# Shaping a nanobody around a phenylalanine on a glutamine amidotransferase domain

A phenylalanine at the end of a helix, with a glutamate and an arginine nearby, marks this site on a glutamine amidotransferase domain-containing protein from Actinomycetes. The binder is a nanobody (VHH). Every complex described here is modelled, and every outcome is a prediction from those models rather than a measurement.

Target sequence: MIPVAVTQRIVVDPVTGEIRLALDVRWARFLAAAGLIPVPLPLEAALARQVMRAAGCAGLLLTGGNDLGEVPERDELELSLLAAALARRLPVLGVCRGMQLILSAFGGVLQKVEGHVGVQHRLADGRVVNSYHNWGAVEAPREFTVTARHEGVVEAIRHRVAPVVGTMWHPERTDPFDPADLALFTELFRSSDESRHPGRGAWFAHGRPHVGPAEVPAGDRREDSA

Starting nanobody: QVQLVESGGALVQPGGSLRLSCAASGFTVRTSNMRWYRQAPGKEREWVAGIHGIYMIISYEDSVEGRFTISRDDARNTVYLQMNSLKPEDTAVYYCTKPKKDGGPGTTSSYWGQGTQVTVSS

Co-folded model of the target and the binder:
Amino acid sequence: MIPVAVTQRIVVDPVTGEIRLALDVRWARFLAAAGLIPVPLPLEAALARQVMRAAGCAGLLLTGGNDLGEVPERDELELSLLAAALARRLPVLGVCRGMQLILSAFGGVLQKVEGHVGVQHRLADGRVVNSYHNWGAVEAPREFTVTARHEGVVEAIRHRVAPVVGTMWHPERTDPFDPADLALFTELFRSSDESRHPGRGAWFAHGRPHVGPAEVPAGDRREDSA
Amino acid sequence: QVQLVESGGALVQPGGSLRLSCAASGFTVRTSNMRWYRQAPGKEREWVAGIHGIYMIISYEDSVEGRFTISRDDARNTVYLQMNSLKPEDTAVYYCTKPKKDGGPGTTSSYWGQGTQVTVSS
């Protein structure tokens, strides 16, 4: 099984004020079903990178939780890890908040959205996905192809060149796990480990990841900060 | 006022190298989403590379990756594009861009420099 670095939610104990890192228990179940091992990362950026190297992580999973801006320490950690992963051509997958962090890192604009918490969305391909987010984007930065939308809101992205993918739905919260989500994780993370050079499954040789043929993102979009 | 001034374009032989500079004023490159574009004769502008924010999140268009390197000097408020192994198809006017607002719209709402001509003779 292949190790994947996983970022964690920050939780403050309401009685003691103690700060803890938390990972939804369903992540271990989901990743195991995809042949992957979660390697939870500490909050200190230098130490987190050391853990990734020591464990031989084949990629980075940016999980959900805390809204962007709510916990600046987590935002800073994850932006630092994203930059390091891109420099190394390491696969990155962002889920919910993790996708929002990726979009924000490239200058994407998030805005408040209604009707996207505790519901299901039908995507254009007929797939039904969960939704647990209050913030969304209506456009993506030009580096990305929008791979799913719901009522004008971007629900999935793929970087045009680098092995970077984002979804707004939570694959770990589906029972049974969706085969399409398992395939996405397997193709993104196992292809890198099975080759010293990416380029099998959905990805090409190291240094030339395949992304969709999309052009520059369309139109003016509402500005907002992350 | 925002200004972007590209320089360093020249005529070079295939296989040669050039370093383009984008001197910025009126804003700080360190915290901005800076991009290089190019436009060949009779073609639309195409994205080449980007360097984003204080963590220097970097990406490249597929045809230039491995040959071009984007970087910046925060003290000089300048973005660079090092171009190696140049090919005739790299012939274009190269533009440096900045979004009109931090976190704002993509390329349709950006400040653009005047461009610098790169010609790779066959």
């Amino acid at each position: 099984m292949i190790p994947v670095a996983v970022t964690q939610r920050i939780v403050v104990d309401p009685v003691t004020g103690e700060i803890r890192l938390a990972l939804d228990v369903r992540w271990a179940r989901f990743l195991a079903a995809a042949g992957l091992i979660p390697v939870p990362l500490p909050l200190e950026a230098a130490l987190a990178r050391q853990v990734m190297r020591a464990a031989g992580c084949a990629g980075l999973l940016l999980t959900g939780g805390n809204d962007l801006g709510e916990v600046p320490e987590r935002d800073e950690l994850e932006l630092s890890l994203l930059a390091a992963a891109l420099a190394r051509r390491l696969p990155v997958l962002g889920v919910c908040r993790g996708m929002q962090l990726i979009l924000s890192a490239f200058g994407g604009v998030l805005q408040k959205v209604e009707g996207h918490v505790g519901v299901q969305h039908r995507l254009a391909d007929g797939r039904v996905v969960n939704s647990y987010h209050n913030w969304g984007a209506v456009e993506a930065p030009r580096e990305f192809t929008v791979t799913a939308r719901h009522e004008g809101v971007v629900e999935a992205i793929r970087h045009r060149v680098a092995p970077v993918v984002g979804t707004m739905w939570h694959p770990e919260r589906t029972d049974p796990f969706d085969p399409a989500d398992l395939a996405l994780f397997t193709e993104l993370f196992r292809s890198s480990d099975e080759s010293r050079h990416p380029g099998r499954g959905a990805w090409f040789a190291h240094g030339r990841p395949h992304v969709g043929p999309a052009e520059v993102p369309a139109g003016d979009r509402r500005e907002d900060s992350a | 006022q925002v200004q972007l001034v590209e320089s360093g374009g020249a005529l070079v032989q295939p296989g040669g190298s050039l370093r383009l500079s984008c001197a910025a004023s009126g804003f700080t490159v360190r915290t901005s989403n800076m991009r290089w574009y190019r436009q060949a004769p009779g073609k639309e502008r195409e994205w080449v590379a980007g360097i984003h924010g204080i963590y220097m999140i970097i990406s490249y268009e597929d045809s230039v990756e491995g040959r071009f390197t984007i970087s910046r000097d925060d003290a000089r408020n300048t973005v660079y594009l090092q171009m190696n192994s140049l090919k005739p198809e790299d012939t274009a006017v190269y533009y440096c861009t900045k979004p009109k607002k931090d976190g704002g719209p993509g390329t349709t709402s950006s400040y653009w420099g005047q461009g610098t001509q790169v010609t790779v003779s066959s």

Numbering runs sequentially along each chain and follows no antibody scheme. All swaps are in the binder, and each variant is built from and compared with the working design, the best so far.

## The surface around target Phe106 and Glu143

The swap p.Arg35Tyr replaces a CDR1 arginine that hydrogen-bonds to the backbone of target Phe106 and forms a salt bridge with target Glu143. Predicted affinity decreases sharply, so the starting design stays. No reliable pose emerges, but a neutral, rigid ring probably cannot replace a flexible cation that serves both partners.

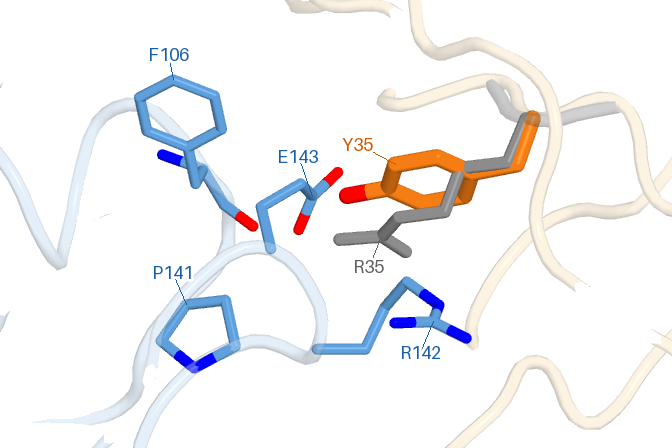
The p.Arg35Tyr swap is overlaid on the earlier pose near target Phe106, Arg142 and Glu143, with the old side chain gray, the new one orange and target residues blue. These views use one predicted model apiece and draw its polar contacts as dashes; some don't hold up in repeat predictions, and the text doesn't count them.

Next, p.Ser59Val changes a CDR2 serine that hydrogen-bonds to target His159, while p.Thr107Val changes a CDR3 threonine that grazes target Arg142. The variant ranks lower and is dropped. Its placement is uncertain. Both swaps remove a hydroxyl, and valine's side chain cannot bond to His159, but either could be responsible.

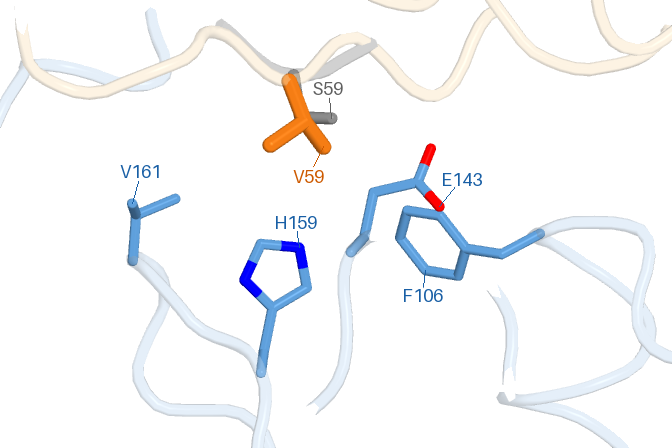
The p.Ser59Val swap is shown with target Phe106, Glu143, His159 and Val161.

Another variant pairs p.His52Gln in CDR2 with p.Gly103Glu in CDR3. The histidine rests against target Phe106 and hydrogen-bonds to Glu143, and the glycine skims target Gly107, Gly108 and Val109. The pair is predicted to bind much worse and is discarded. Without a dependable pose, loss of the histidine ring and addition of a negative charge are both plausible causes.

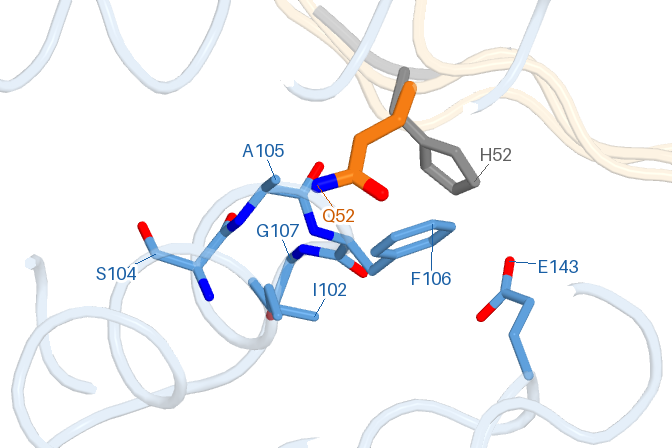
The p.His52Gln swap is overlaid on the earlier pose beside target Ala105, Phe106, Gly107 and Glu143.

Within CDR3, p.Gly103Leu and p.Thr107Ala alter the light contacts with the target's Gly107 to Val109 stretch and Arg142, respectively. Together they are predicted to be strongly deleterious, and neither is kept. The variant cannot be placed reliably, and such faint original contacts do not explain so large a loss.

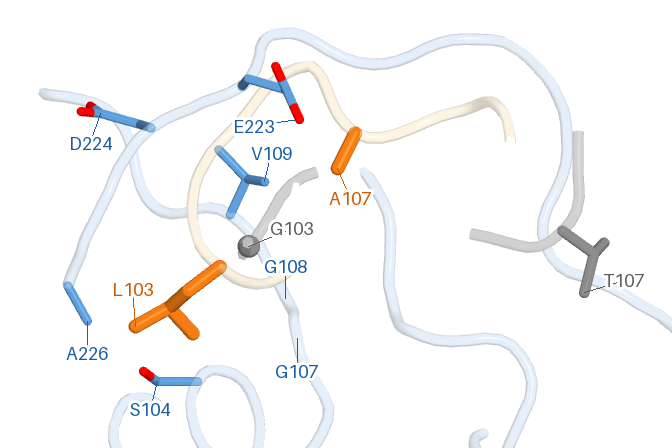
The p.Gly103Leu and p.Thr107Ala swaps are overlaid on the earlier pose near target Gly107, Gly108 and Val109.

On its own, p.His52Trp enlarges the ring that meets target Phe106 and Glu143. The variant ranks far lower, leaving the starting design in place. No trustworthy pose results. Tryptophan is aromatic and can donate a hydrogen bond, so the position may depend on histidine's particular size and geometry.

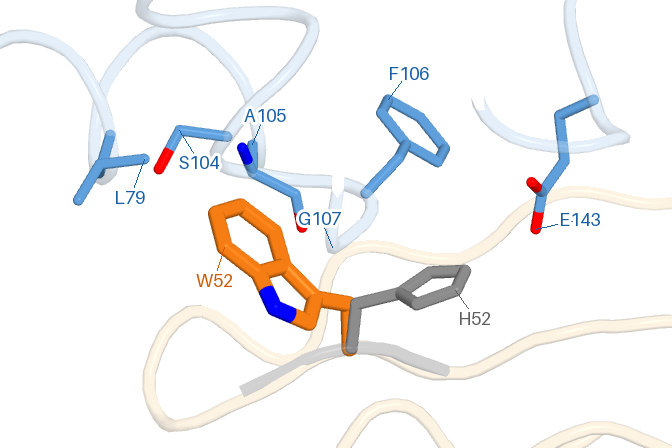
The p.His52Trp swap is overlaid on the earlier pose among target Leu79, Ala105, Phe106 and Glu143.

## CDR3 and the target's loops

The swap p.Ser110Glu puts an acid at a CDR3 position with no persistent target contact. Predicted affinity increases greatly, and this becomes the working design. The pose shifts, and binder Glu110 brushes target Arg142. Attraction between their opposite charges may help, although no salt bridge is seen and the repositioning could matter as much.

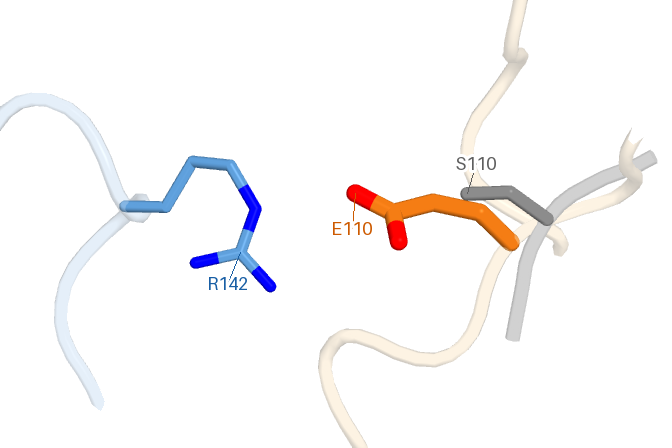
The p.Ser110Glu swap is shown with target Arg142.

In the same loop, p.Gly104Ser and p.Pro105Arg replace residues that lightly touch target Val109, the proline also reaching Gln111. The variant is predicted to bind better, and both swaps join the working design. Binder Ser104 has no lasting contact, while Arg105 grazes target Gln111 and Val138. The pose moves, and the backbone of binder Gly106 gains a hydrogen bond to target Gln111. Replacing glycine and proline changes the shapes a loop can adopt, so the benefit may come through the backbone, though neither swap can be credited alone.

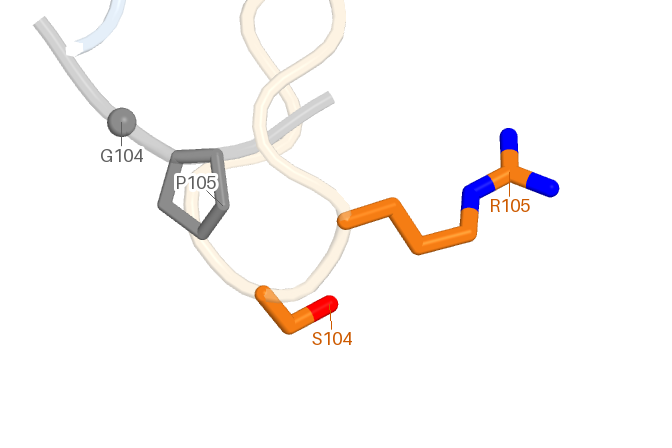
The p.Gly104Ser and p.Pro105Arg swaps are shown with the old binder overlaid on the new pose.

## CDR2 at the hydrophobic patch

The swaps p.His52Tyr and p.Ile57Val come together. The histidine contacts target Phe106 and Glu143, and the isoleucine nestles among target Leu82, Ala83, Leu86 and Phe106. This variant ranks far below the working design and is set aside. Its pose is unresolved. Tyrosine may misplace the hydrogen-bonding group, and the shorter valine may cover less of the patch.

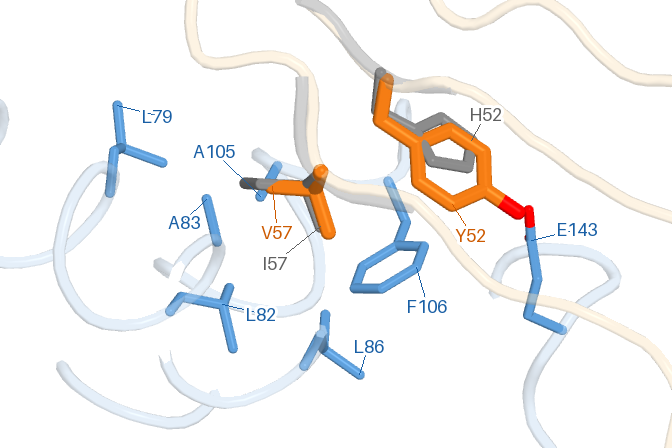
The p.His52Tyr and p.Ile57Val swaps are overlaid on the earlier pose by target Leu82, Ala83, Leu86, Phe106 and Glu143.

## CDR3 near target Val109 and Glu139

Near the base of CDR3, p.Pro99Asp replaces a proline that makes no sustained contact with the target. The swap is predicted to be highly deleterious and is not kept. There is no reliable pose, and contacts offer no explanation. Proline's rigidity may help set the loop's course.

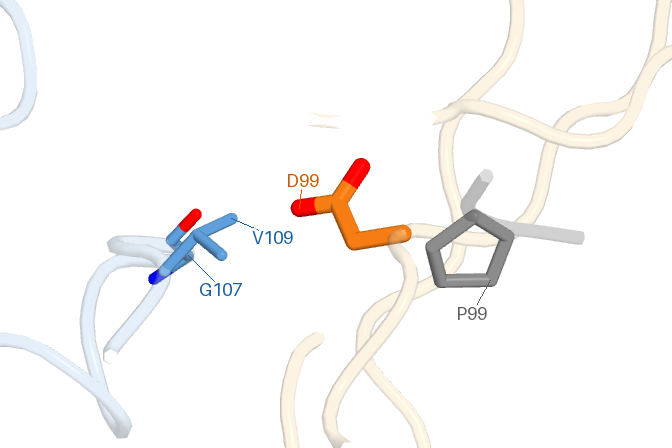
The p.Pro99Asp swap is shown near target Gly107 and Val109.

Further along, p.Thr108Asn changes a residue whose backbone hydrogen-bonds to target Glu139. Predicted affinity falls steeply, so threonine stays. The new contacts are uncertain. Asparagine has the same backbone groups, which suggests that threonine's branched side chain helps hold them in position.

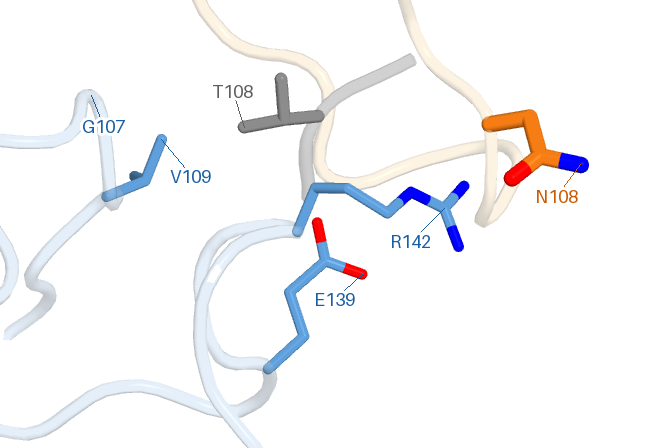
The p.Thr108Asn swap is overlaid on the earlier pose near target Val109, Glu139 and Arg142.

With p.Gly103Lys, a long cation replaces the glycine that now skims target Val109 and Gln111. The variant ranks higher and becomes the working design. The pose shifts, yet lysine touches the same residues just as lightly, so its contacts do not explain the gain. Glycine is evidently not required here. Charge might distinguish lysine from the earlier glutamate and leucine, but those came with other swaps and in a different loop sequence.

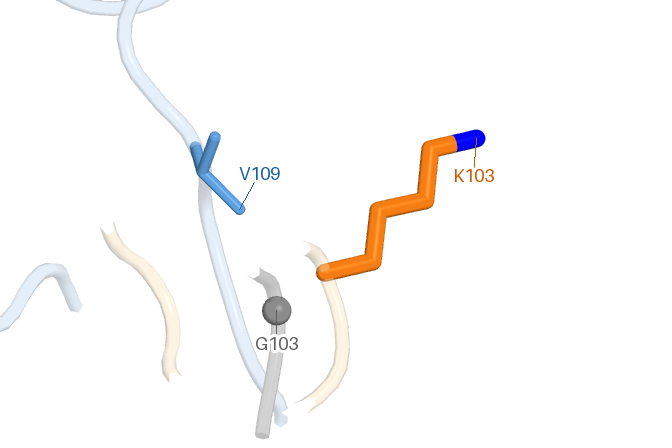
The p.Gly103Lys swap is shown beside target Val109.

## The helix and loops flanking the site

In CDR2, p.Tyr55Phe removes the hydroxyl from a tyrosine lying against target Glu76, Leu79 and Ser80. The variant is predicted to bind far worse and is dropped. It has no dependable pose. Although no hydrogen bond is modelled for the tyrosine, its hydroxyl probably suits this partly polar helix face.

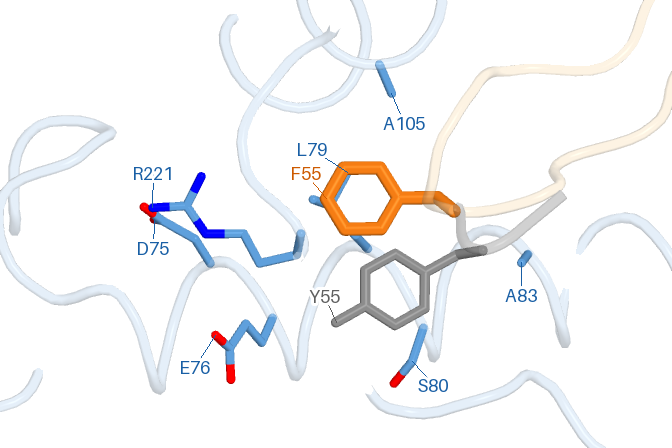
The p.Tyr55Phe swap is overlaid on the earlier pose against target Glu76, Leu79 and Ser80.

In CDR3, p.Arg105Pro restores the starting proline and p.Thr107Ser removes a methyl group. The arginine grazes target Gln111 and Val138, and the threonine by now rests on target Glu139. The pair ranks much lower and is not carried forward. In the shifted pose, proline sits against Gln111, but serine hardly reaches Glu139. Binder Lys101 loses its packing with target Gly107 and Val109, and binder Thr108 loses its backbone hydrogen bond to Glu139. Losses along the loop seem to outweigh a closer local contact, with neither swap isolated as the cause.

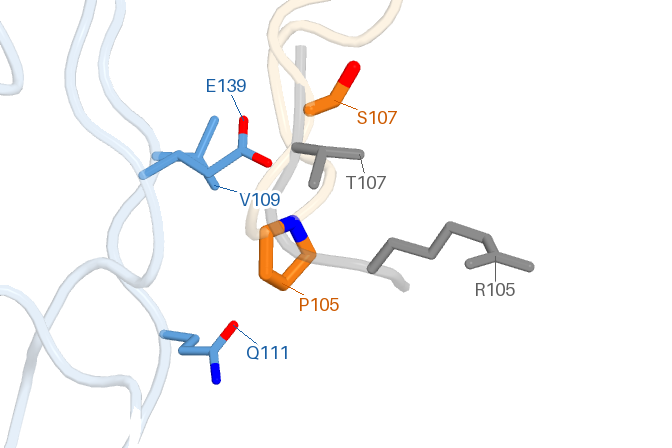
The p.Arg105Pro and p.Thr107Ser swaps are shown near target Val109, Gln111 and Glu139, with the old binder overlaid on the new pose.

## CDR2 from target Glu76 to His159

The swaps p.Tyr55His and p.Ser59Arg alter the ring on target Glu76, Leu79 and Ser80 and the serine bonded to target His159. Predicted affinity decreases markedly, and the working design stands. No credible pose is available. Histidine may cover too little of the helix, while arginine may be too bulky for a place that suits a small hydroxyl.

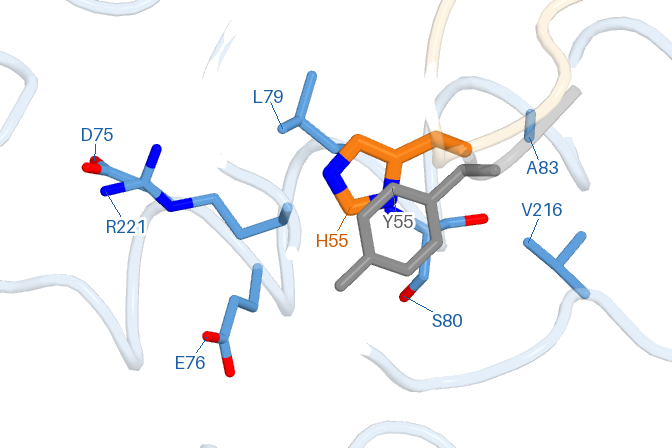
The p.Tyr55His swap is overlaid on the earlier pose near target Glu76, Leu79 and Ser80.

In another pairing, p.His52Ala removes the ring contacting target Phe106 and Glu143, and p.Ile54Arg adds charge at a position without consistent target contact. The combination is predicted to be strongly deleterious and is discarded. Its pose is uncertain. Alanine can supply neither ring packing nor a side-chain hydrogen bond, which could account for the loss, though the arginine may contribute.

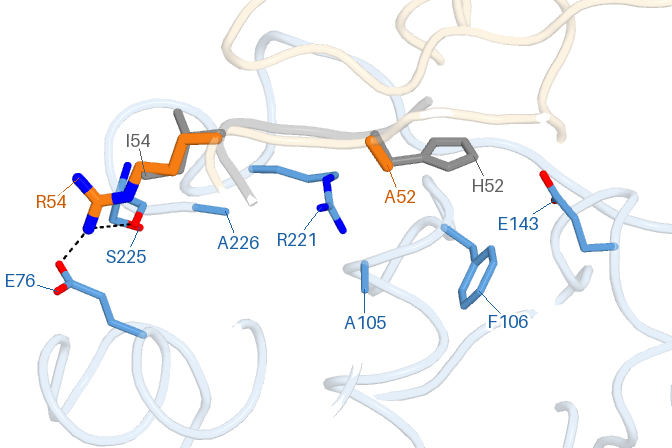
The p.His52Ala and p.Ile54Arg swaps are shown with target Glu76, Ala105, Phe106 and Glu143.

Made alone, p.His52Tyr changes that same partner of target Phe106 and Glu143 while leaving binder Ile57 intact. It ranks far lower, and histidine is retained. Again no reliable pose forms. Tyrosine is thus enough for a large predicted loss, supporting the inference that a compact ring with a well-placed hydrogen-bonding nitrogen fits best.

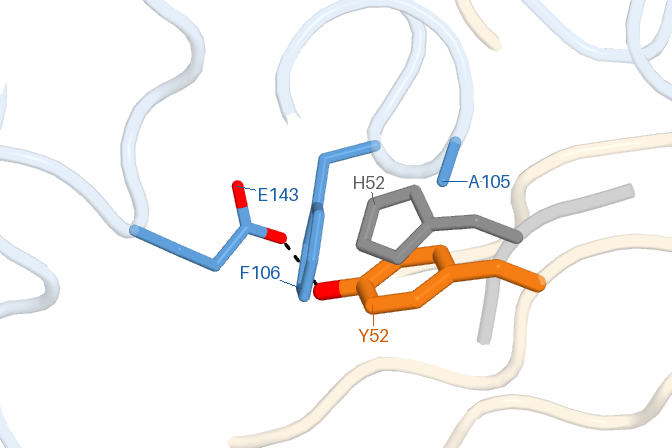
The p.His52Tyr swap is shown with target Ala105, Phe106 and Glu143.

## The whole interface

The best design overall carries p.Gly103Lys, p.Gly104Ser, p.Pro105Arg and p.Ser110Glu, all in CDR3. It ranks far above the start, and its interface is modelled with confidence.

Final nanobody: QVQLVESGGALVQPGGSLRLSCAASGFTVRTSNMRWYRQAPGKEREWVAGIHGIYMIISYEDSVEGRFTISRDDARNTVYLQMNSLKPEDTAVYYCTKPKKDKSRGTTSEYWGQGTQVTVSS

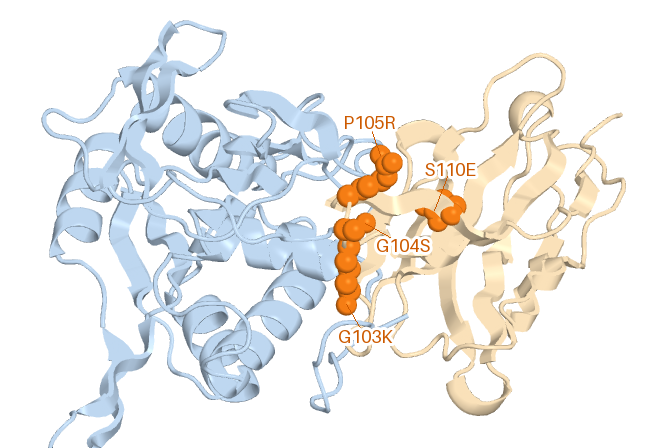
The final complex shows the target in pale blue and the binder in pale orange, with side chains that differ from the start as orange spheres.

The predictions favor a binder that grips target Phe106 and Glu143 with a long cation, Arg35, and a compact polar ring, His52. Around these, they favor a hydroxyl-bearing aromatic, binder Tyr55, on the helix. Less directly, since the evidence comes from paired swaps, they support hydrophobic Ile57 against target Leu82, Ala83 and Phe106, and small, polar Ser59 at target His159. In the final model, binder Asn33 also bonds to the backbone of target Ala105, binder Tyr37 and Trp47 lie against target Arg142, and binder Glu65 forms a salt bridge with target Arg89, though no variant tests these.

In CDR3, the predictions favor an acid at 110 near target Arg142, lysine at 103, and serine with arginine at 104 and 105. They also favor keeping Pro99, the packing of Lys101, and the threonines at 107 and 108 beside target Glu139. They disfavor resizing the ring at 52, replacing the cation at 35 with tyrosine, removing the hydroxyl at 55, and swaps that loosen CDR3 from the target's loops.